# Antibody Fv variants against a bacterial GIY-YIG domain-containing protein

Target, a bacterial GIY-YIG domain-containing protein: MTFAHAFLMRQGYVYILTSKRNGTLYTGVTSDLSHRLYEHQNNRTPGFTTRYGVKTLVWFETYDLVTDAIAREKTIKNWPRAWKIKLIEDLNPAWDDIAHFLL

Starting Fv, with heavy (HC) and light (LC) chains each numbered sequentially: VH: QVQLVQSGAEVKKPGASVKVSCKASGYTFTRFYINWMRQAPGQGLEWMGWIDAYNGKATYADKFQGRVTFTLDTSISTAYMELSRLRSDDTAVYYCARSPRSHNLLQYWGQGTLVTVSS VL: DVVMTQSPLSLPVTLGQPASISCRSSQSLVSEFGKNLLHWYLQKPGQSPQLLIYLASYLLSGVPDRFSGSGSGTDFTLKISRVEAEDVGVYYCMQNLQKPYTFGQGTKLEIK

The two are predicted to dock like this:
Amino acid sequence: MTFAHAFLMRQGYVYILTSKRNGTLYTGVTSDLSHRLYEHQNNRTPGFTTRYGVKTLVWFETYDLVTDAIAREKTIKNWPRAWKIKLIEDLNPAWDDIAHFLL
Amino acid sequence: QVQLVQSGAEVKKPGASVKVSCKASGYTFTRFYINWMRQAPGQGLEWMGWIDAYNGKATYADKFQGRVTFTLDTSISTAYMELSRLRSDDTAVYYCARSPRSHNLLQYWGQGTLVTVSS
Amino acid sequence: DVVMTQSPLSLPVTLGQPASISCRSSQSLVSEFGKNLLHWYLQKPGQSPQLLIYLASYLLSGVPDRFSGSGSGTDFTLKISRVEAEDVGVYYCMQNLQKPYTFGQGTKLEIK
Repeated sequence: MTFAHAFLMRQGYVYILTSKRNGTLYTGVTSDLSHRLYEHQNNRTPGFTTRYGVKTLVWFETYDLVTDAIAREKTIKNWPRAWKIKLIEDLNPAWDDIAHFLL
Repeated sequence: QVQLVQSGAEVKKPGASVKVSCKASGYTFTRFYINWMRQAPGQGLEWMGWIDAYNGKATYADKFQGRVTFTLDTSISTAYMELSRLRSDDTAVYYCARSPRSHNLLQYWGQGTLVTVSS
Repeated sequence: DVVMTQSPLSLPVTLGQPASISCRSSQSLVSEFGKNLLHWYLQKPGQSPQLLIYLASYLLSGVPDRFSGSGSGTDFTLKISRVEAEDVGVYYCMQNLQKPYTFGQGTKLEIK
């Protein structure tokens, strides 16, 4: 197994952060959601999420291959807000912080 | 509101097959797994496996491998469980339950379907 | 397969008194993230199982706070601080760390 092949076999996560219920949304993708979430929650990720306080994990999906997660994230990122809200509420109607499934 | 509605009770003879349906509503069916469990009368719960409603890939507990088949009809948001070569010890209430792709909690369950296998 | 063993299997309790149910797994239920993948369900008479507690100690929204869960690794406990009539049914622990997912035998809680 080559280094490039082993990298593509990594697990991937697509996730949505919010500032509050029905608040500002951020869509992301990562191979290590626990670490990525720690960075967002501690303002160590410069840009949008730090600027608007978008830190609460309200939705995610796990993929066996990170490339599938990247493709999914690209799709979701371009969705209308109403579609992202439905995605969240199908899983998490209360908009609870679900980070405890990872940490 | 998430709801899973199962087909009605069945009475079968040994050697026959049964197919139980589980119709989902109140959420995007293709983004979740459907799990199947059974519970023999007066007994505990037994996980039979699940099906990924996105790609149709099923995973079966080894005990049921070769006798059970999970299928989908995504056009009507419905999952099916078919158990073949029925024996009397297959008499049970069969449940479907939704689990999310994020974590595998079985929060939303169908009402159950009694399958009675008697000679 | 991970074997889940509950005790007691039958639990008659006086209304208003505490109740405690034990669950032991044949293997550690701690995930790579340090979470215990152990969950508690209540099956009331004639009903489907309902989730009460997940990840050993988290109460599902809407579950009364007289319920609590504790433990780690292989030994887990569900407690009810004051049993009410609506608490009657069979309690199951369940693990989803390894497939097949497995349940305990159940603990039937009754009002005596």

Every structure and every change in binding described here is computed, and none is measured.

## The heavy-chain loops facing target Phe101, Asp90, Phe60 and Glu61

Step 1 mutates HC His103 to Ile in CDR-H3. Against the target, this variant is predicted to perform worse than the starting design. The histidine rests against target Phe101, whereas the isoleucine variant cannot be placed with confidence. A flat imidazole ring may suit that aromatic neighbour better than a branched aliphatic group does. The histidine stays.

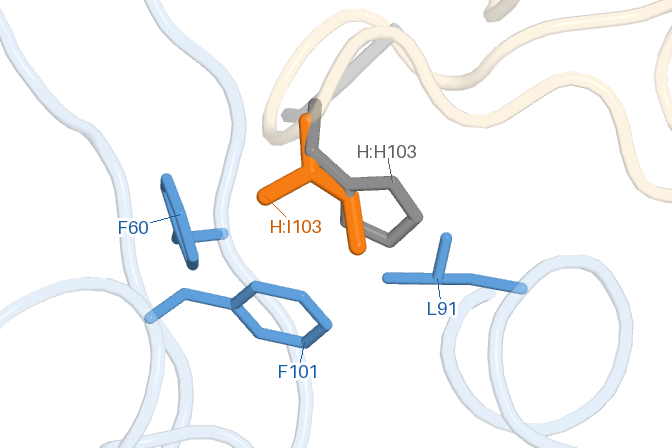
HC His103 to Ile, with the old side chain in gray, the new one in orange, and target Phe60, Leu91 and Phe101 in blue. These views use one predicted model apiece and draw its polar contacts as dashes; only those that persist from model to model count as bonds in the text.

Step 2, HC Tyr27 to His in CDR-H1, is a probable wash for predicted binding. The tyrosine lies against target Asp90, while the smaller histidine finds no lasting partner. A hydrogen bond from HC Thr28 to target Asp90 also goes, as does the contact of LC Phe33 with target Leu102. Meanwhile HC Tyr54 meets target Asp68, and HC Asp52 nears the like charge of target Asp64. The gains and losses may offset each other, and the tyrosine is kept.

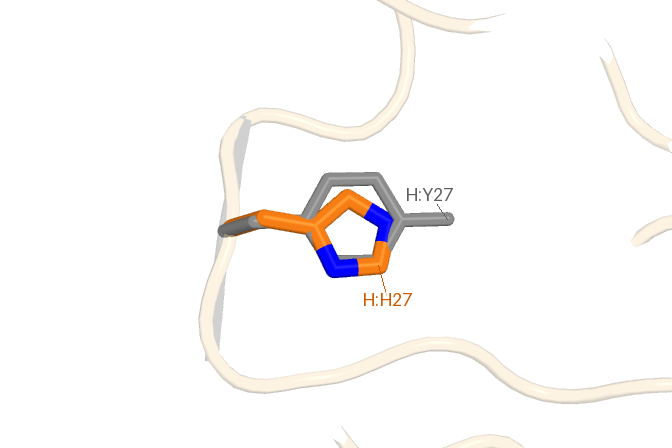
HC Tyr27 to His, with the old binder laid onto the new pose and no target residue near enough to draw.

Step 3 changes HC Ser102 to Leu in CDR-H3. All told, the variant is expected to bind the target far more weakly. The serine sits against Phe60 on a target strand, and with leucine no reliable pose emerges. A hydrophobic side chain seems a natural partner for phenylalanine, but there may be too little room for one this large. The starting design remains the best design so far.

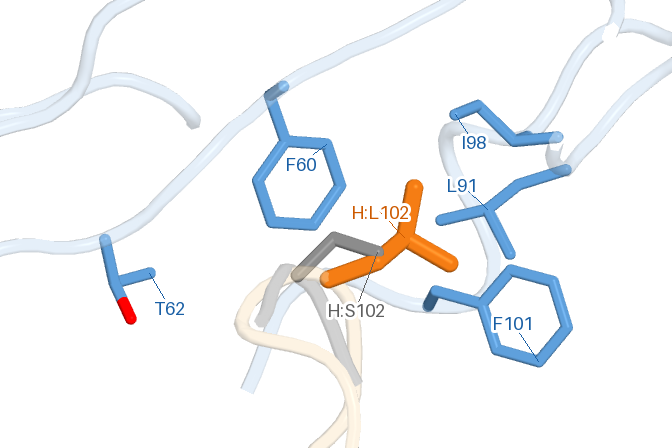
HC Ser102 to Leu, shown with target Phe60, Thr62, Leu91, Ile98 and Phe101.

In step 4, the HC Ser102 to Thr variant is predicted to perform far worse against the target than the best design so far. Threonine keeps the hydroxyl and adds only a methyl group, yet the serine's fit against target Phe60 gives way to an uncertain pose. This suggests that either the space or the loop conformation cannot accept even a small branch.

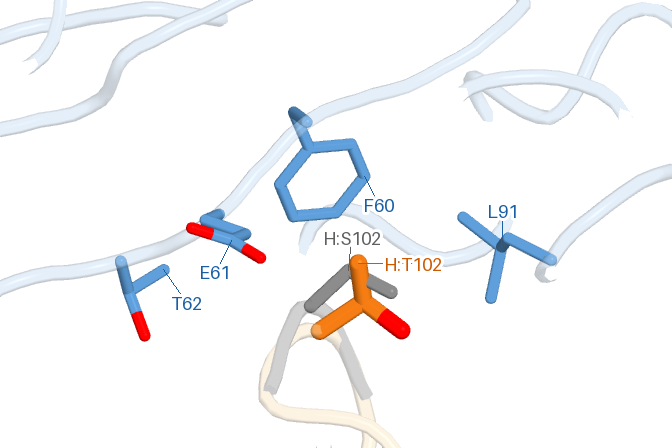
HC Ser102 to Thr, shown with target Phe60, Glu61, Thr62 and Leu91.

Step 5, HC Thr28 to Ile in CDR-H1, comes out as a probable wash in modelled binding. The threonine hydrogen-bonds to target Asp90 through both backbone and side chain. Isoleucine has no hydroxyl and holds no steady contact, and the salt bridge from HC Arg31 to target Glu61 is lost too. As in step 2, HC Tyr54 reaches target Asp68 and HC Asp52 approaches target Asp64, so the interface may settle into a comparable arrangement. The mutation is not carried forward.

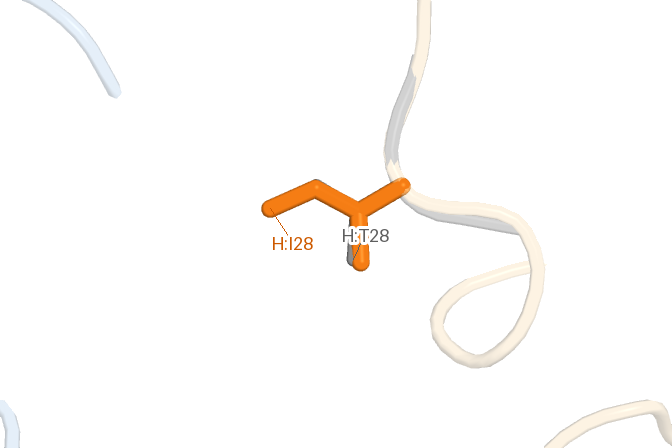
HC Thr28 to Ile, with the old binder laid onto the new pose and no target residue within drawing range.

Step 6 mutates HC Ser102 to Ile. All told, the variant binds far more weakly in the prediction and is set aside. Where serine touches target Phe60, isoleucine yields no trustworthy placement. It combines the branching of threonine with the bulk of leucine, so crowding is again a plausible cause.

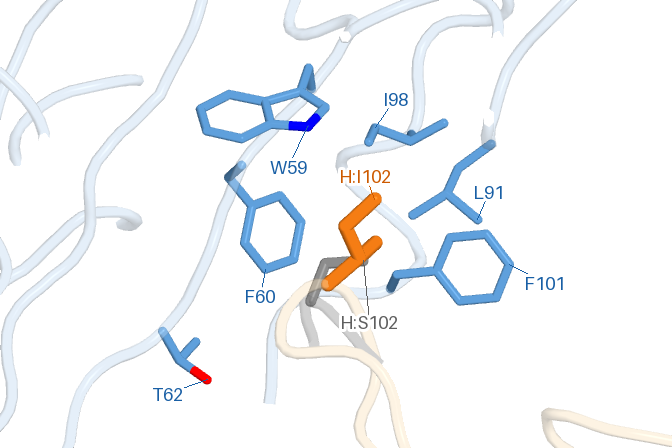
HC Ser102 to Ile, shown with target Trp59, Phe60, Thr62, Leu91, Ile98 and Phe101.

Step 7 changes HC Arg101 to Asn in CDR-H3. Against the target, the variant is computed to perform far worse than the best design so far. The arginine lies along target Glu61, and the asparagine variant has no dependable pose. A short, neutral amide probably cannot replace the long side chain or its positive charge beside an acidic residue. The arginine stays.

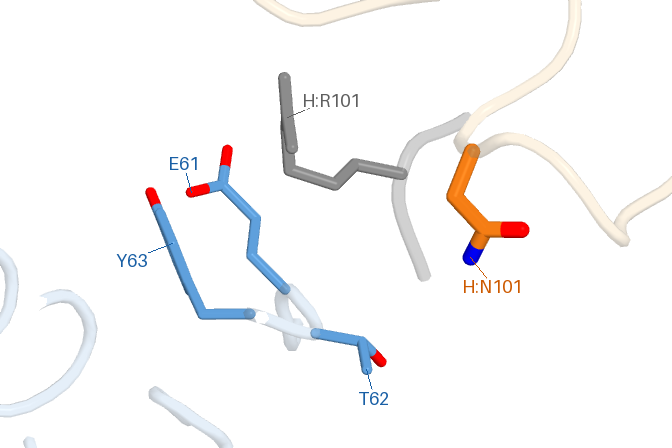
HC Arg101 to Asn, with the variant laid onto the earlier design's pose beside target Glu61, Thr62 and Tyr63.

## The patch around target His100 and Phe101

Step 8, HC Leu105 to Ile in CDR-H3, is a probable impairment of predicted binding and is not kept. Both isomers contact target Phe101. Nearby, LC Phe33 leaves target Leu102, while LC Ser31 and LC Lys35 gain hydrogen bonds to the backbone of target Leu103 and Leu102, respectively. The contacts do not clearly explain the decline, though moving the branch closer to the backbone may worsen the fit against the ring.

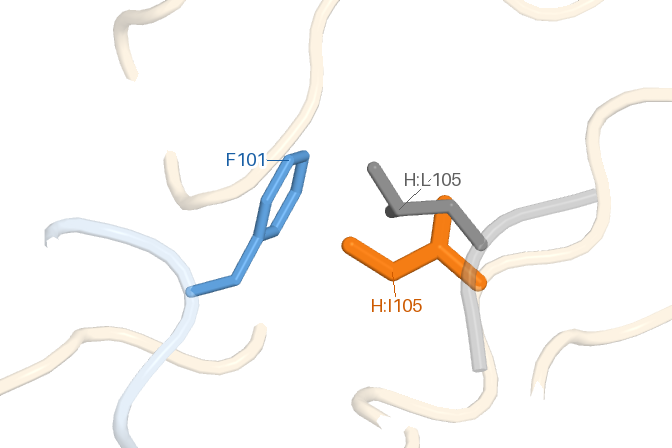
HC Leu105 to Ile, shown with target Phe101.

Step 9 mutates LC Leu55 to Phe in CDR-L2. All told, the variant is predicted to bind the target much more weakly. The leucine nestles against target His100 and Phe101, but with phenylalanine the complex is no longer confidently modelled. Although another ring could in principle stack there, it is probably too large and rigid for the space. The leucine is retained.

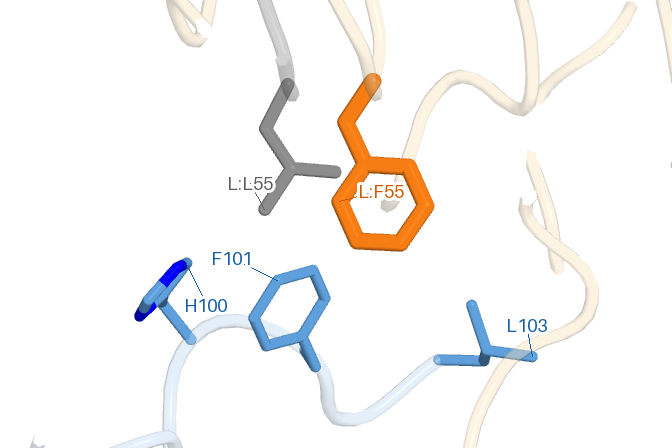
LC Leu55 to Phe, shown with target His100, Phe101 and Leu103.

In step 10, the HC Leu105 to Val variant is expected to perform worse against the target than the best design so far, which is still the starting design. Leucine packs against target Phe101, whereas the shorter valine only grazes it, and LC Phe33 again loses target Leu102. Valine and isoleucine both branch at the beta carbon, so the position seems to prefer leucine's shape, with its bulk further out.

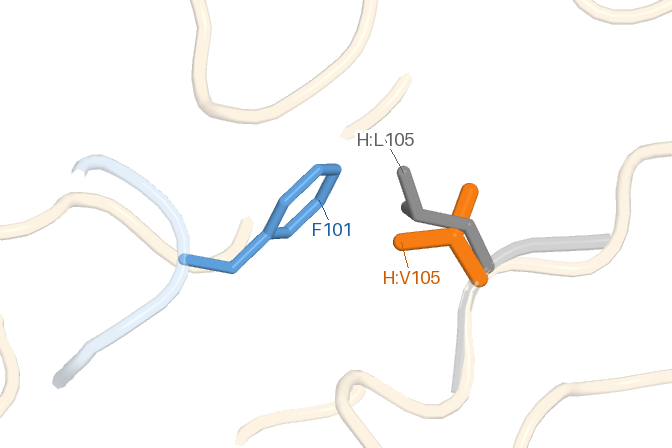
HC Leu105 to Val, shown with target Phe101.

## Target Arg72, Asp90 and the strand from Phe60 to Tyr63

Step 11, HC Arg31 to Asp in CDR-H1, is a probable improvement in predicted binding. The arginine forms a salt bridge with target Glu61 and a hydrogen bond to target Tyr63, but it also presses against the positive charge of target Arg72. Aspartate gives up those bonds and forms a salt bridge with target Arg72 instead.

Turning that repulsion into attraction appears to outweigh the aspartate's closeness to the acidic target Glu61 and Asp90. LC Phe33 loses target Leu102 here as well, so that loss alone is unlikely to explain steps 8 and 10. This variant becomes the best design so far.

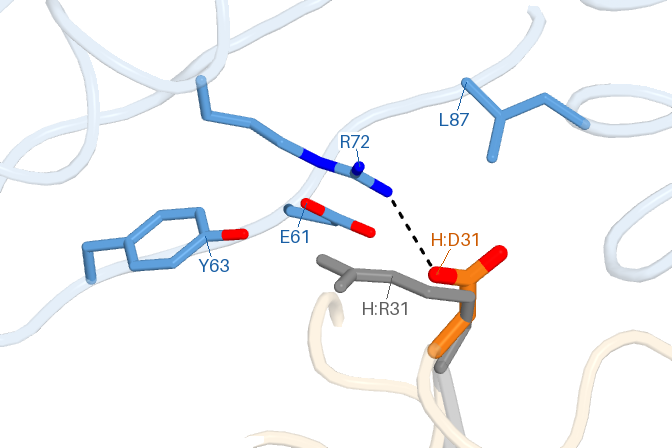
HC Arg31 to Asp, shown with target Glu61, Tyr63, Arg72 and Leu87.

Step 12 changes HC Arg101 to Leu. All told, the variant is computed to bind far more weakly and is dropped. In the best design so far, the arginine lies across target Glu61 and Tyr63 while its backbone hydrogen-bonds to target Thr62. With leucine the pose becomes uncertain. Leucine offers the same backbone groups, so the arginine's reach or charge probably helps hold this stretch against the strand.

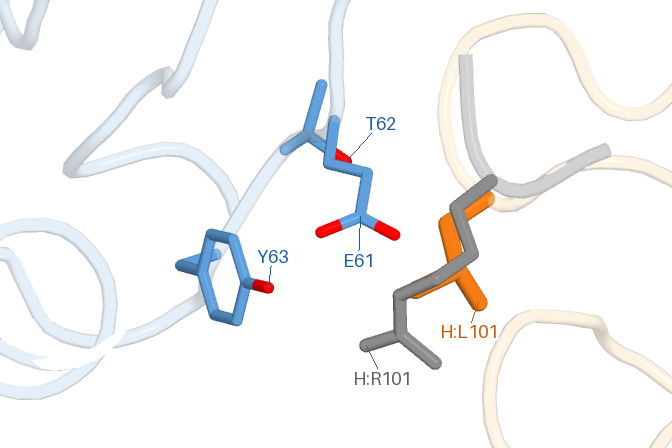
HC Arg101 to Leu, shown with target Glu61, Thr62 and Tyr63.

Step 13 mutates HC Ser102 to Met. Against the target, the variant is predicted to perform far worse than the best design so far. The serine's contact with target Phe60 is replaced by no convincing arrangement. Methionine is flexible and unbranched, so branching cannot be the whole explanation at this position. All four replacements are larger than serine, which points to size, and the serine stays.

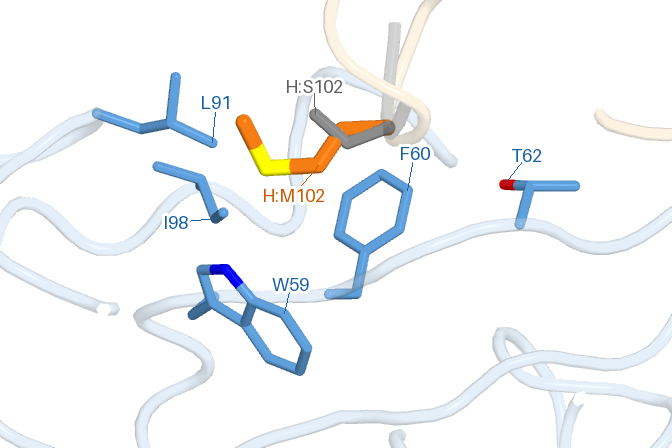
HC Ser102 to Met, shown with target Trp59, Phe60, Thr62, Leu91 and Ile98.

Step 14, HC Arg98 to Asn at the base of CDR-H3, is a probable impairment of predicted binding, and a large one. The arginine donates a hydrogen bond to the backbone of target Asp90, and the asparagine variant has no well-defined pose. Asparagine can donate hydrogen bonds too, but it is likely too short to span this gap. The mutation is discarded.

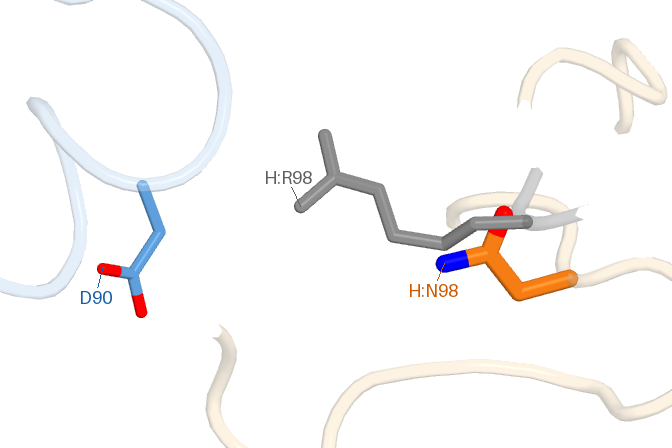
HC Arg98 to Asn, shown with target Asp90.

Step 15 changes HC Asn104 to Tyr in CDR-H3. All told, the variant is expected to bind the target more strongly. The asparagine has no persistent target contact, and the tyrosine only brushes target Thr62, so the contacts explain little. The ring may fill spare space or steady the loop. The mutation joins HC Asp31 in the best design so far.

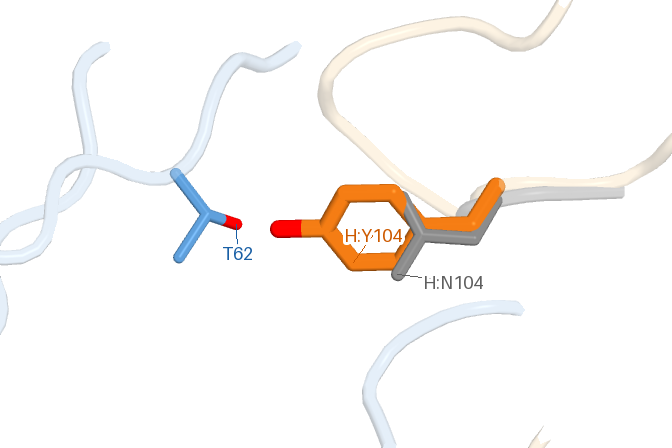
HC Asn104 to Tyr, shown with target Thr62.

## CDR-L1 and the target's C terminus

In step 16, the LC Ser31 to Asp variant is predicted to perform better against the target than the best design so far. The serine touches target Leu103 and hydrogen-bonds to its backbone, whereas the aspartate makes no stable target contact. Its neighbours rearrange: LC Lys35 gains packing against target Phe101 and moves its hydrogen bond from the backbone of target Leu102 to that of Leu103. LC Phe33 loses its packing and backbone hydrogen bond with target Leu103.

The benefit therefore looks indirect, perhaps because the negative charge helps position LC Lys35. The mutation is carried forward.

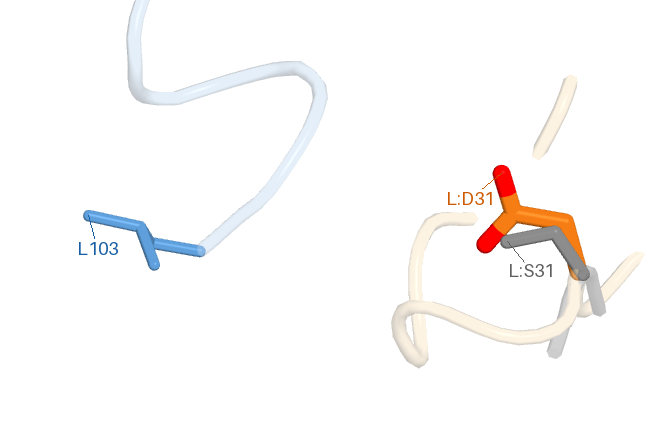
LC Ser31 to Asp, shown with target Leu103.

## CDR-H3, CDR-H2 and the contacts at target Glu61

Step 17, HC Arg101 to His, is a probable severe impairment of modelled binding and is not adopted. The arginine still contacts target Glu61 and Tyr63 and bonds through its backbone to target Thr62, while the histidine variant cannot be reliably positioned. Like asparagine and leucine, histidine is shorter and lacks a dependable positive charge. These variants do not separate the effect of length from that of charge.

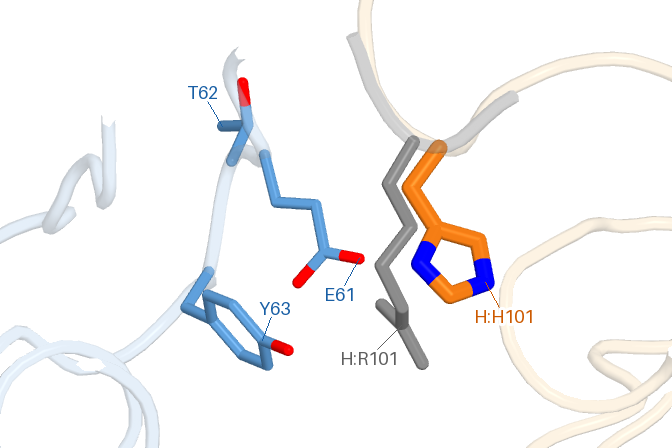
HC Arg101 to His, with the variant laid onto the earlier design's pose beside target Glu61, Thr62 and Tyr63.

Step 18 mutates HC Tyr54 to Gly in CDR-H2. All told, the variant is predicted to bind the target about as strongly as the best design so far. Neither residue holds a steady target contact, which probably explains why the ring can be spared. Elsewhere, HC Arg101 gains a salt bridge with target Glu61 but nears target Arg72, and it loses its packing on target Tyr63 and a backbone hydrogen bond to target Thr62. The tyrosine is kept.

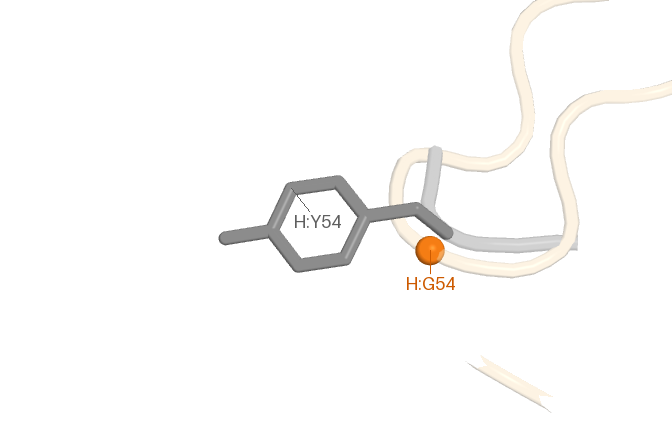
HC Tyr54 to Gly, with no target residue close enough to show.

## The interface as a whole

The best design overall is that of step 16, carrying HC Arg31 to Asp, HC Asn104 to Tyr and LC Ser31 to Asp. Its predicted binding ranks far above that of the starting design, and its interface is modelled with confidence.

Final Fv: VH: QVQLVQSGAEVKKPGASVKVSCKASGYTFTDFYINWMRQAPGQGLEWMGWIDAYNGKATYADKFQGRVTFTLDTSISTAYMELSRLRSDDTAVYYCARSPRSHYLLQYWGQGTLVTVSS VL: DVVMTQSPLSLPVTLGQPASISCRSSQSLVDEFGKNLLHWYLQKPGQSPQLLIYLASYLLSGVPDRFSGSGSGTDFTLKISRVEAEDVGVYYCMQNLQKPYTFGQGTKLEIK

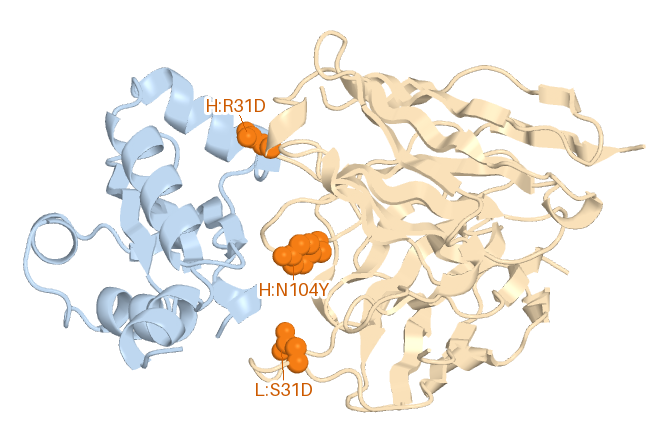
The whole final complex, with the target in pale blue, the binder in pale orange and the side chains that differ from the start as orange spheres.

The predictions favor a binder whose CDR-H3 carries the interface. They call for long, positive arginines at HC 98, reaching the backbone of target Asp90, and at HC 101, lying along target Glu61 to Tyr63. HC 102 should stay as small as serine beside target Phe60. Target Phe101 is best met by histidine at HC 103 and leucines at HC 105 and LC 55. HC Pro100 on target Leu91, and LC Tyr54 and Tyr58 at target His100, also belong to the modelled interface, though no step tests them.

Around this core, the predictions favor aspartate at HC 31 to pair with target Arg72, tyrosine at HC 104 and aspartate at LC 31, the last two for less certain reasons. HC 27, 28 and 54 each tolerate the one replacement tried, without gain. The changes they disfavor are added bulk at HC 102 or LC 55, shorter neutral residues at HC 98 or 101, beta-branched residues at HC 103 or 105, and a positive charge at HC 31 facing target Arg72.